Designing a minibinder against a Micromonospora flavin reductase family protein

The target is a flavin reductase family protein from Micromonospora. Its binding site combines a stretch of beta strand, a neighbouring helix with charged and hydrophobic side chains, and a loop phenylalanine.

Target sequence, possibly a single domain: MRQPPAAVDTTLSPAAFRDAMTRFAATVTVVTTGAAEQPVGCTATSVLSISADPPSIGVSFDFGSRTLRAILDAGTFAVNVLARGQWALCARFATGAPQHRFDDVPIEHRYGVPLLTQAASSVVCRVLGTAPLLDHTLVIGQVLHAEAGTGEGPLVSYDRQPHRLLRELP

Starting binder, 65 residues: MTEEEERRLLFFAEPLNPDEYRVRFAYRGRAYSFLVPKDMVINIGDPAIQREVIRLAREAVEAAR

Predicted starting complex, target first:
Amino acid sequence: MRQPPAAVDTTLSPAAFRDAMTRFAATVTVVTTGAAEQPVGCTATSVLSISADPPSIGVSFDFGSRTLRAILDAGTFAVNVLARGQWALCARFATGAPQHRFDDVPIEHRYGVPLLTQAASSVVCRVLGTAPLLDHTLVIGQVLHAEAGTGEGPLVSYDRQPHRLLRELP
Amino acid sequence: MTEEEERRLLFFAEPLNPDEYRVRFAYRGRAYSFLVPKDMVINIGDPAIQREVIRLAREAVEAAR
Repeated sequence: MRQPPAAVDTTLSPAAFRDAMTRFAATVTVVTTGAAEQPVGCTATSVLSISADPPSIGVSFDFGSRTLRAILDAGTFAVNVLARGQWALCARFATGAPQHRFDDVPIEHRYGVPLLTQAASSVVCRVLGTAPLLDHTLVIGQVLHAEAGTGEGPLVSYDRQPHRLLRELP
Repeated sequence: MTEEEERRLLFFAEPLNPDEYRVRFAYRGRAYSFLVPKDMVINIGDPAIQREVIRLAREAVEAAR
């Protein structure tokens, strides 16, 4: 059965778009930045590889993001791939009160940038540049450092649920 | 440069020094750039800042003629 998208509805609604994106499996990350006594961070599932030369990644933030402002102020940031068992941090860094996000979260610093030591993996970046796109800013970071954390990962988001990877048996 | 062309411009801003960014864009197959204060990059969500970036882009294109 087919419904023509004629004069009634010619575009996908924001809600339908968000729903469709839940079926794009994504690594769950927390982006961190800021000074040692004032770490800032937010959940991101929009991390992408840009280039190997120079080694670079991209991360998208809405214009109002507190983390984006802190990244641009500091000129550096880290991307922490959350591990299995860190699903509570996904929600905390997405919608939790900023002043409590790092409560009881072990951090260390590399290149002056806070890292989540219990993540599965972390990369430390300096800002190469930014591109405003619609209502978001795409931040391009040159990867200066990469390390494995103590967590076993990665945590994956699919269908609004936390998942973990299992190696295919064959 | 028409209003439609201006709305389709893609800008890339890279840090030049602690206070300034270099903004680059392409228009009709040519590369252009101009400098902006860091605060313009930070506050790019402000419509007034967006208009100023477009004005600077327009000036860069005109100056290259």

Initially, the binder's first strand lies against the target strand around Thr130. Its second helix meets target Arg69, Leu72 and Asp73, and the following loop reaches target Phe63 and Pro132. Every structure and outcome here reflects a prediction model's assessment of the interface, and none is a laboratory measurement. Each candidate makes substitutions in the incumbent, the best binder so far.

1. Ala13His+Lys38Met alters two hydrogen-bonding positions. Ala13, in the binder's first strand, pairs backbone to backbone with target Thr130, while Lys38, in its second helix, bonds to the backbone of target Leu72 and Asp73. Predicted binding is weaker, and no reliable pose emerges. Methionine cannot donate lysine's side-chain hydrogen bonds, which may contribute.

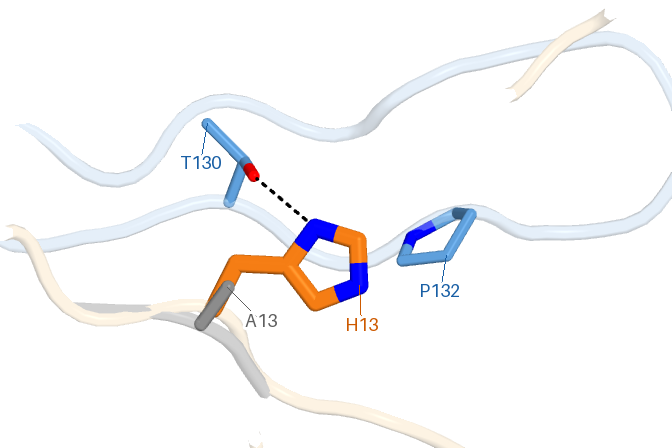
Ala13His beside target Thr130 and Pro132, with the old side chain gray, the new one orange and target residues blue. Each close-up shows one of several predicted models, with close polar atoms joined by dashes; only those that persist from model to model count as bonds in the text.

2. Phe12Ser+Ala13Pro changes the first strand, where Phe12 rests on target Gly129, Thr130 and Ile140 and Ala13 pairs with target Thr130. The candidate comes out far behind in the prediction and cannot be placed with confidence. Serine offers little hydrophobic surface and proline lacks a backbone NH, so packing and strand pairing may both suffer.

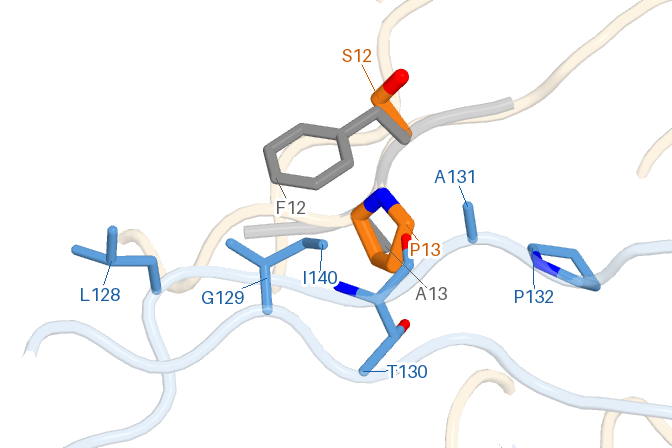
Phe12Ser+Ala13Pro laid onto the earlier pose, beside target Gly129, Thr130 and Ile140.

3. Glu14Arg+Tyr21Asn replaces a first-strand glutamate that grazes target Leu128 and Gly129, and a second-strand tyrosine that just reaches target Leu72. The pair is predicted to weaken binding, leaving the pose uncertain. Such light contacts do not readily explain the loss.

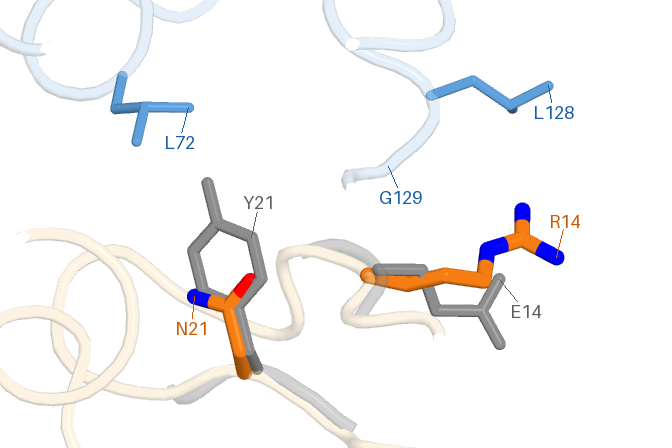
Glu14Arg+Tyr21Asn with target Leu72, Leu128 and Gly129.

4. Lys38Arg+Val41Ala modifies the second helix, where Lys38 bonds to the backbone of target Leu72 and Asp73, and Val41 brushes target Leu72 and Thr130. Predicted binding is much weaker, with no dependable pose. Arginine preserves the charge, so lysine's geometry or valine's bulk may matter.

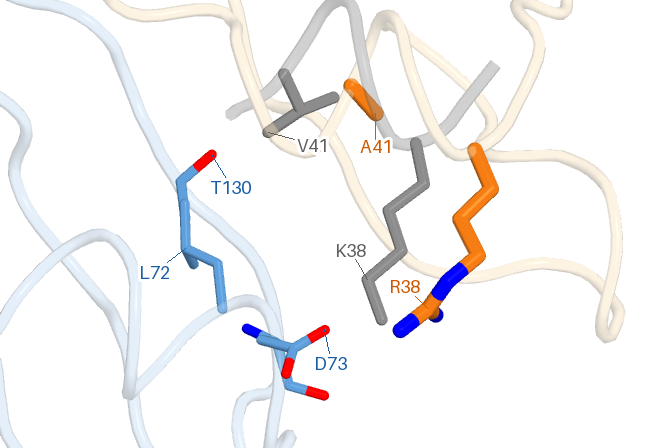
Lys38Arg+Val41Ala with target Leu72, Asp73 and Thr130.

5. Tyr21Trp+Ala31Glu exchanges the tyrosine at the edge of target Leu72 and a third-strand alanine with no lasting target contact. It comes out ahead in the prediction and replaces the starting design as incumbent. Trp21 packs against target Leu72 and Thr130, while Glu31 finds no steady partner. The larger ring plausibly bridges the target's helix and strand, although its effect is not isolated.

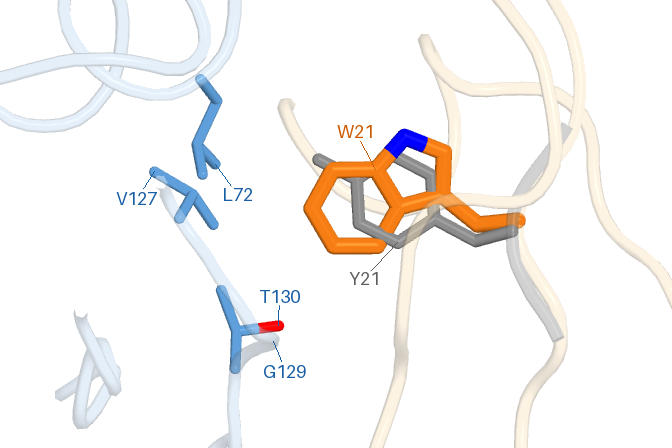
Tyr21Trp with target Leu72, Val127, Gly129 and Thr130.

6. Ala13Tyr+Asn43Asp changes the alanine paired with target Thr130 and a loop asparagine that hydrogen-bonds to target Arg69. Predicted binding is stronger, and both substitutions are carried forward. Tyr13 keeps the backbone bond and covers target Pro132, which binder Phe11 relinquishes. Asp43 forms a salt bridge with target Arg69. Aromatic rings stack well on proline and carboxylates complement arginine, so either change could help.

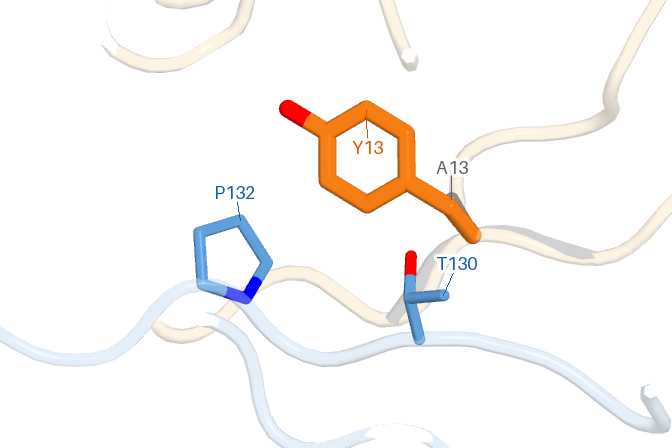
Ala13Tyr with target Thr130 and Pro132.

7. Phe12Tyr+Lys38His adds a hydroxyl to the ring lying on target Gly129, Thr130 and Ile140, and replaces the lysine bonded to the target helix backbone. Predicted binding is about the same, so the incumbent stays. Tyr12 loses target Ile140 and binder Trp21 loses its packing, but His38 lies against target Asp73 and hydrogen-bonds to it. Binder Tyr13, Ile42 and Ile44 also gain contacts, perhaps offsetting the losses.

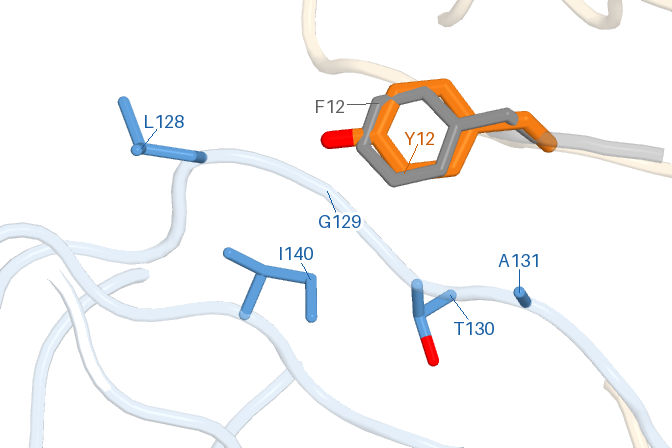
Phe12Tyr with target Gly129, Thr130 and Ile140.

8. Phe12Tyr+Pro15Lys combines the same ring change with replacement of a first-strand proline that skims target Val127, Leu128 and Gly129. This candidate comes out behind in the prediction. Lys15 gains a backbone hydrogen bond with target Leu128, but Tyr12 again misses target Ile140, and binder Trp21 trades target Leu72 for Gly129. The extra strand pairing may not repay the lost hydrophobic packing.

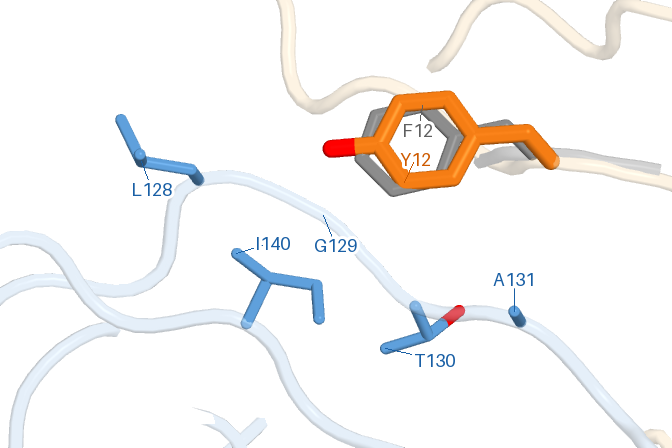
Phe12Tyr beside target Leu128 through Ala131 and Ile140.

9. Tyr13Phe+Pro18Lys removes the hydroxyl from the ring on target Pro132 and changes a loop proline with no stable target contact. Predicted binding is essentially unchanged, and the incumbent is retained. Phe13 preserves both the packing and the backbone bond to target Thr130, while Lys18 remains unengaged. The hydroxyl therefore appears dispensable.

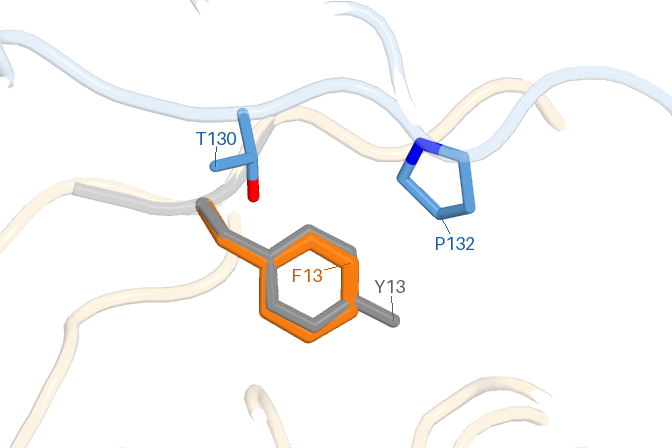
Tyr13Phe with target Thr130 and Pro132.

10. Phe12Leu+Tyr13Asn replaces the adjacent rings that together cover target Gly129, Thr130, Pro132 and Ile140. The pair is predicted to weaken binding. Leu12 only grazes target Thr130 and Ile140. Asn13 keeps the backbone bond and adds a hydrogen bond to target Thr130, but leaves target Pro132. A polar bond seems insufficient compensation for broad aromatic contact.

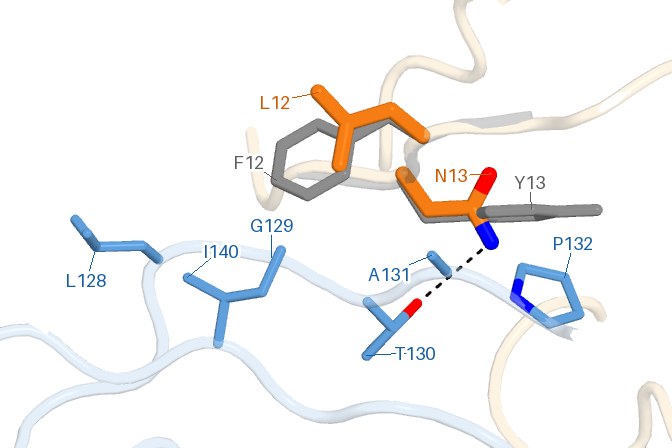
Phe12Leu+Tyr13Asn with target Gly129, Thr130, Pro132 and Ile140.

11. Phe12Asn+Trp21Gln puts amides in place of the ring on target Gly129, Thr130 and Ile140 and the ring on target Leu72 and Thr130. Predicted binding is far weaker, and the binder has no trustworthy placement. Smaller polar groups probably match this largely nonpolar surface poorly.

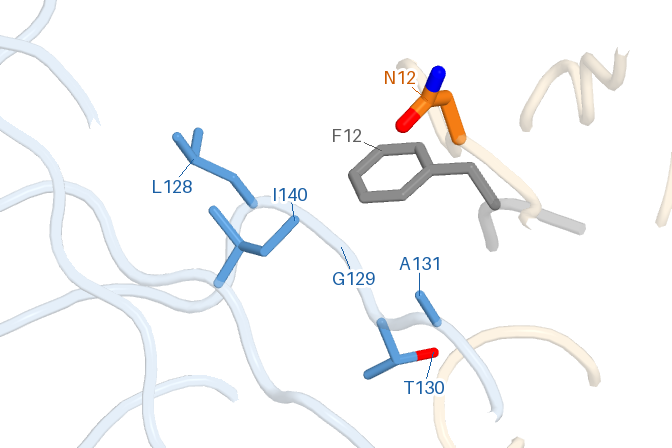
Phe12Asn with target Gly129, Thr130 and Ile140.

12. Ile44Val+Gly45Phe alters the binder loop, where Ile44 packs against target Phe63 and Pro132 and Gly45 lightly meets target Phe63. The candidate falls far behind in the prediction. Val44 retains only target Pro132, while Phe45 contacts target Phe63, Asp135 and His136. Despite that new packing, replacing glycine may strain the loop, and valine may fill isoleucine's space less well.

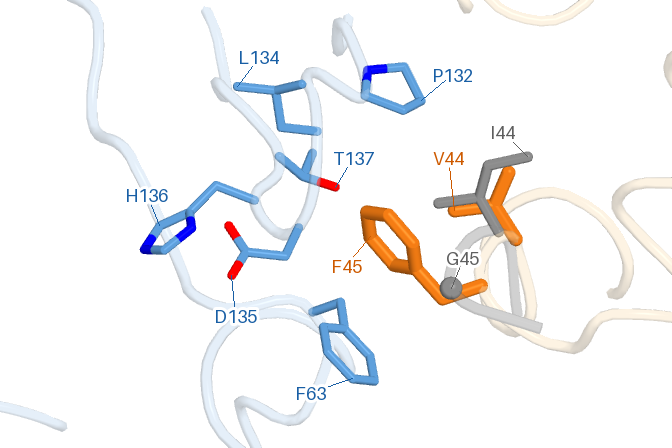
Ile44Val+Gly45Phe with target Phe63, Pro132, Asp135 and His136.

13. Trp21Phe+Ile44Leu exchanges the tryptophan on target Leu72 and Thr130 and the isoleucine on target Phe63 and Pro132. These substitutions are predicted to weaken binding greatly. Phe21 makes no steady contact, Leu44 loses target Phe63, and binder Lys38 loses its bond to the backbone of target Leu72. Both replacements are hydrophobic, suggesting that size and shape matter at one or both positions.

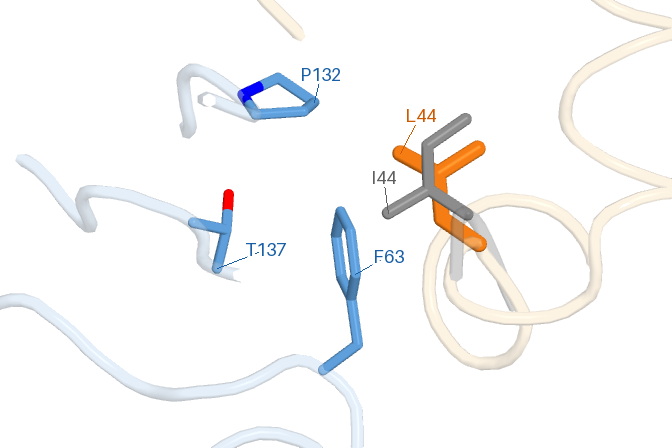
Ile44Leu with target Phe63, Pro132 and Thr137.

14. Asp46Asn+Ile54Gln changes a loop residue and a third-helix residue, neither in steady contact with the target. Predicted binding is stronger, making this the incumbent. The new residues also lack steady contacts, but binder Lys38 gains a salt bridge to target Asp73, binder Ile42 packs against that aspartate, and binder Tyr13 settles onto target Thr130. Meanwhile, binder Trp21 loosens from target Thr130, and Lys38 releases target Leu72. The benefit is presumably indirect, and the contacts do not establish its cause.

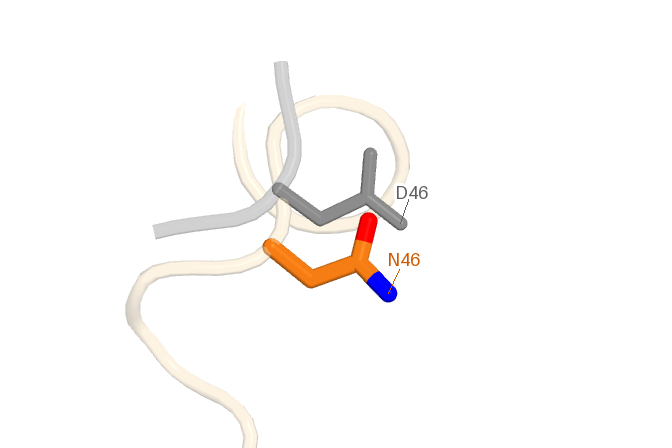
Asp46Asn, with no target residue near enough to draw.

15. Ile42Arg+Asp43Asn replaces the second-helix isoleucine lying on target Arg69, Leu72 and Asp73, and the aspartate paired with target Arg69. Predicted binding is much weaker. Arg42 forms a salt bridge with target Asp73 but loses target Leu72 and sits against the like-charged target Arg69, which Asn43 scarcely reaches. Repulsion, lost packing and the missing acid probably outweigh the new bridge.

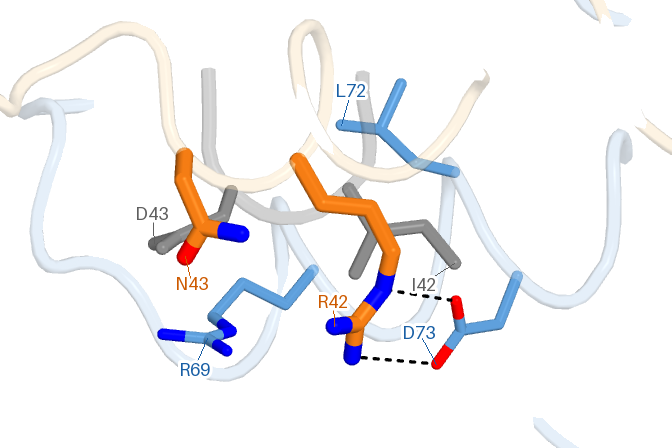
Ile42Arg+Asp43Asn with target Arg69, Leu72 and Asp73.

16. Phe12Ile+Ile44Lys changes the ring on target Gly129 and Thr130 and the side chain against target Phe63 and Pro132. It comes out far behind in the prediction, without a convincing pose. Burying lysine's charge in a nonpolar patch is likely costly, and isoleucine may not reproduce the ring's flat contact.

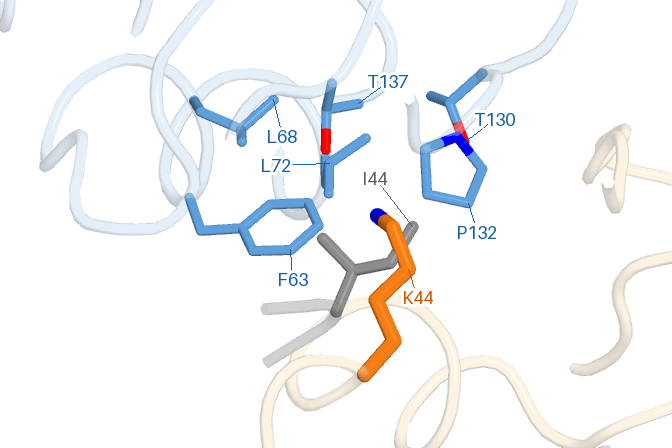
Ile44Lys with target Phe63, Leu68, Leu72 and Pro132.

17. Tyr13Ala+Trp21Tyr restores two starting residues, replacing the tyrosine on target Thr130 and Pro132 and a tryptophan now lightly touching target Leu72, Val127, Gly129 and Thr130. The combination is predicted to weaken binding sharply. Ala13 keeps only its backbone bond, and Tyr21 just brushes target Leu72. Target Asp73 also loses its salt bridge to binder Lys38 and its packing with binder Ile42. Strand pairing apparently benefits from larger side chains around it.

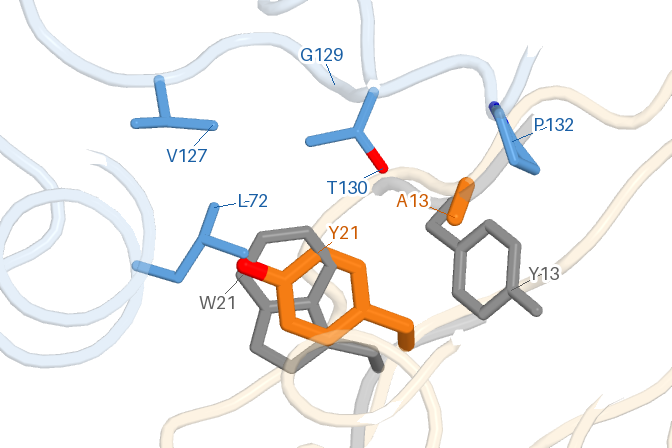
Tyr13Ala+Trp21Tyr with target Leu72, Thr130 and Pro132.

18. Lys38Asp+Ile44Val reverses the charge paired with target Asp73 and shortens the side chain on target Phe63 and Pro132. Predicted binding is far weaker. Val44 keeps both partners this time, but Asp38 has no lasting contact, and binder Tyr13 and Ile42 lose some packing. Repulsion from target Asp73 is a plausible cause, though the smaller valine may share responsibility.

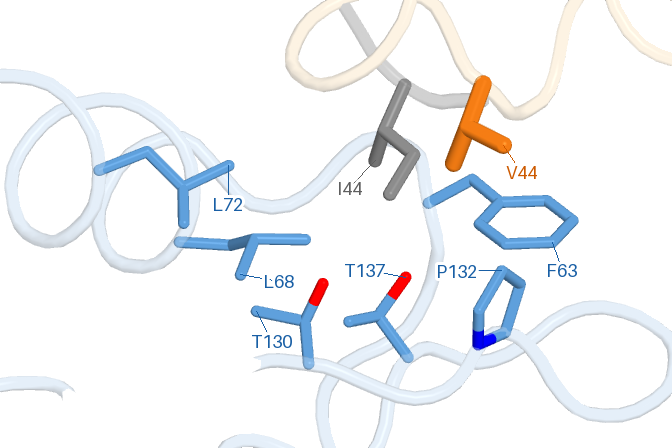
Ile44Val with target Phe63, Leu68, Leu72 and Pro132.

19. Asp43Glu+Gln50Tyr lengthens the acid paired with target Arg69 and replaces a third-helix glutamine that grazes target Phe63. The candidate comes out behind in the prediction. Glu43 preserves the salt bridge and Tyr50 packs against target Pro132, so the contacts leave the decline unexplained.

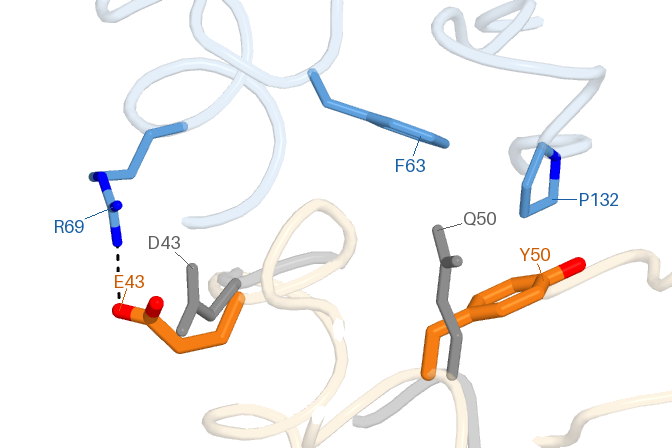
Asp43Glu+Gln50Tyr with target Phe63, Arg69 and Pro132.

The best design is candidate 14, which carries Ala13Tyr+Tyr21Trp+Ala31Glu+Asn43Asp+Asp46Asn+Ile54Gln. Its interface is modelled confidently, and its predicted binding is much stronger than that of the starting design.

Final sequence: MTEEEERRLLFFYEPLNPDEWRVRFAYRGREYSFLVPKDMVIDIGNPAIQREVQRLAREAVEAAR

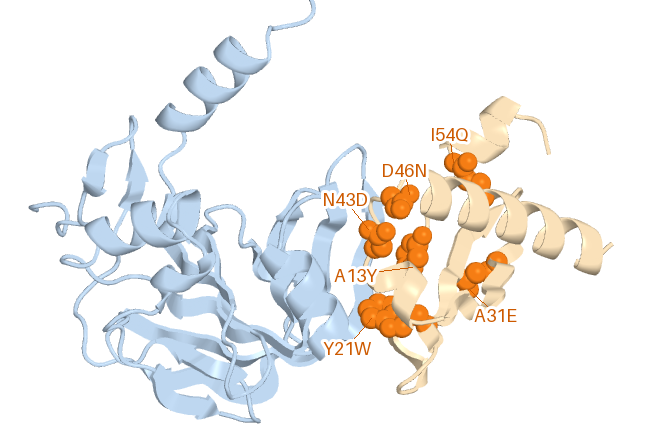
The final complex, with the target pale blue, the binder pale orange and side chains that differ from the start as orange spheres.

The predictions favor a binder strand that pairs with target Thr130 through the backbone of position 13, with phenylalanine at 12 over target Gly129 and Thr130, and tyrosine or phenylalanine at 13 against target Pro132. Along the target helix, they favor a hydrophobic residue between complementary charges: binder Ile42 on target Leu72, binder Lys38 at target Asp73, and binder Asp43 at target Arg69. Isoleucine at binder position 44 suits target Phe63 and Pro132. Tryptophan is preferred at binder position 21 despite its light final contacts, and binder Asn46 and Gln54 seem to help indirectly as a pair.

Because substitutions come in pairs, these individual preferences remain inferences. The predictions generally disfavor nonaromatic residues at binder positions 12 and 13, smaller side chains at 21, an acid at 38, a positive charge at 42 or 44, and reshaping of the loop at 44 and 45, even when the change creates new contacts.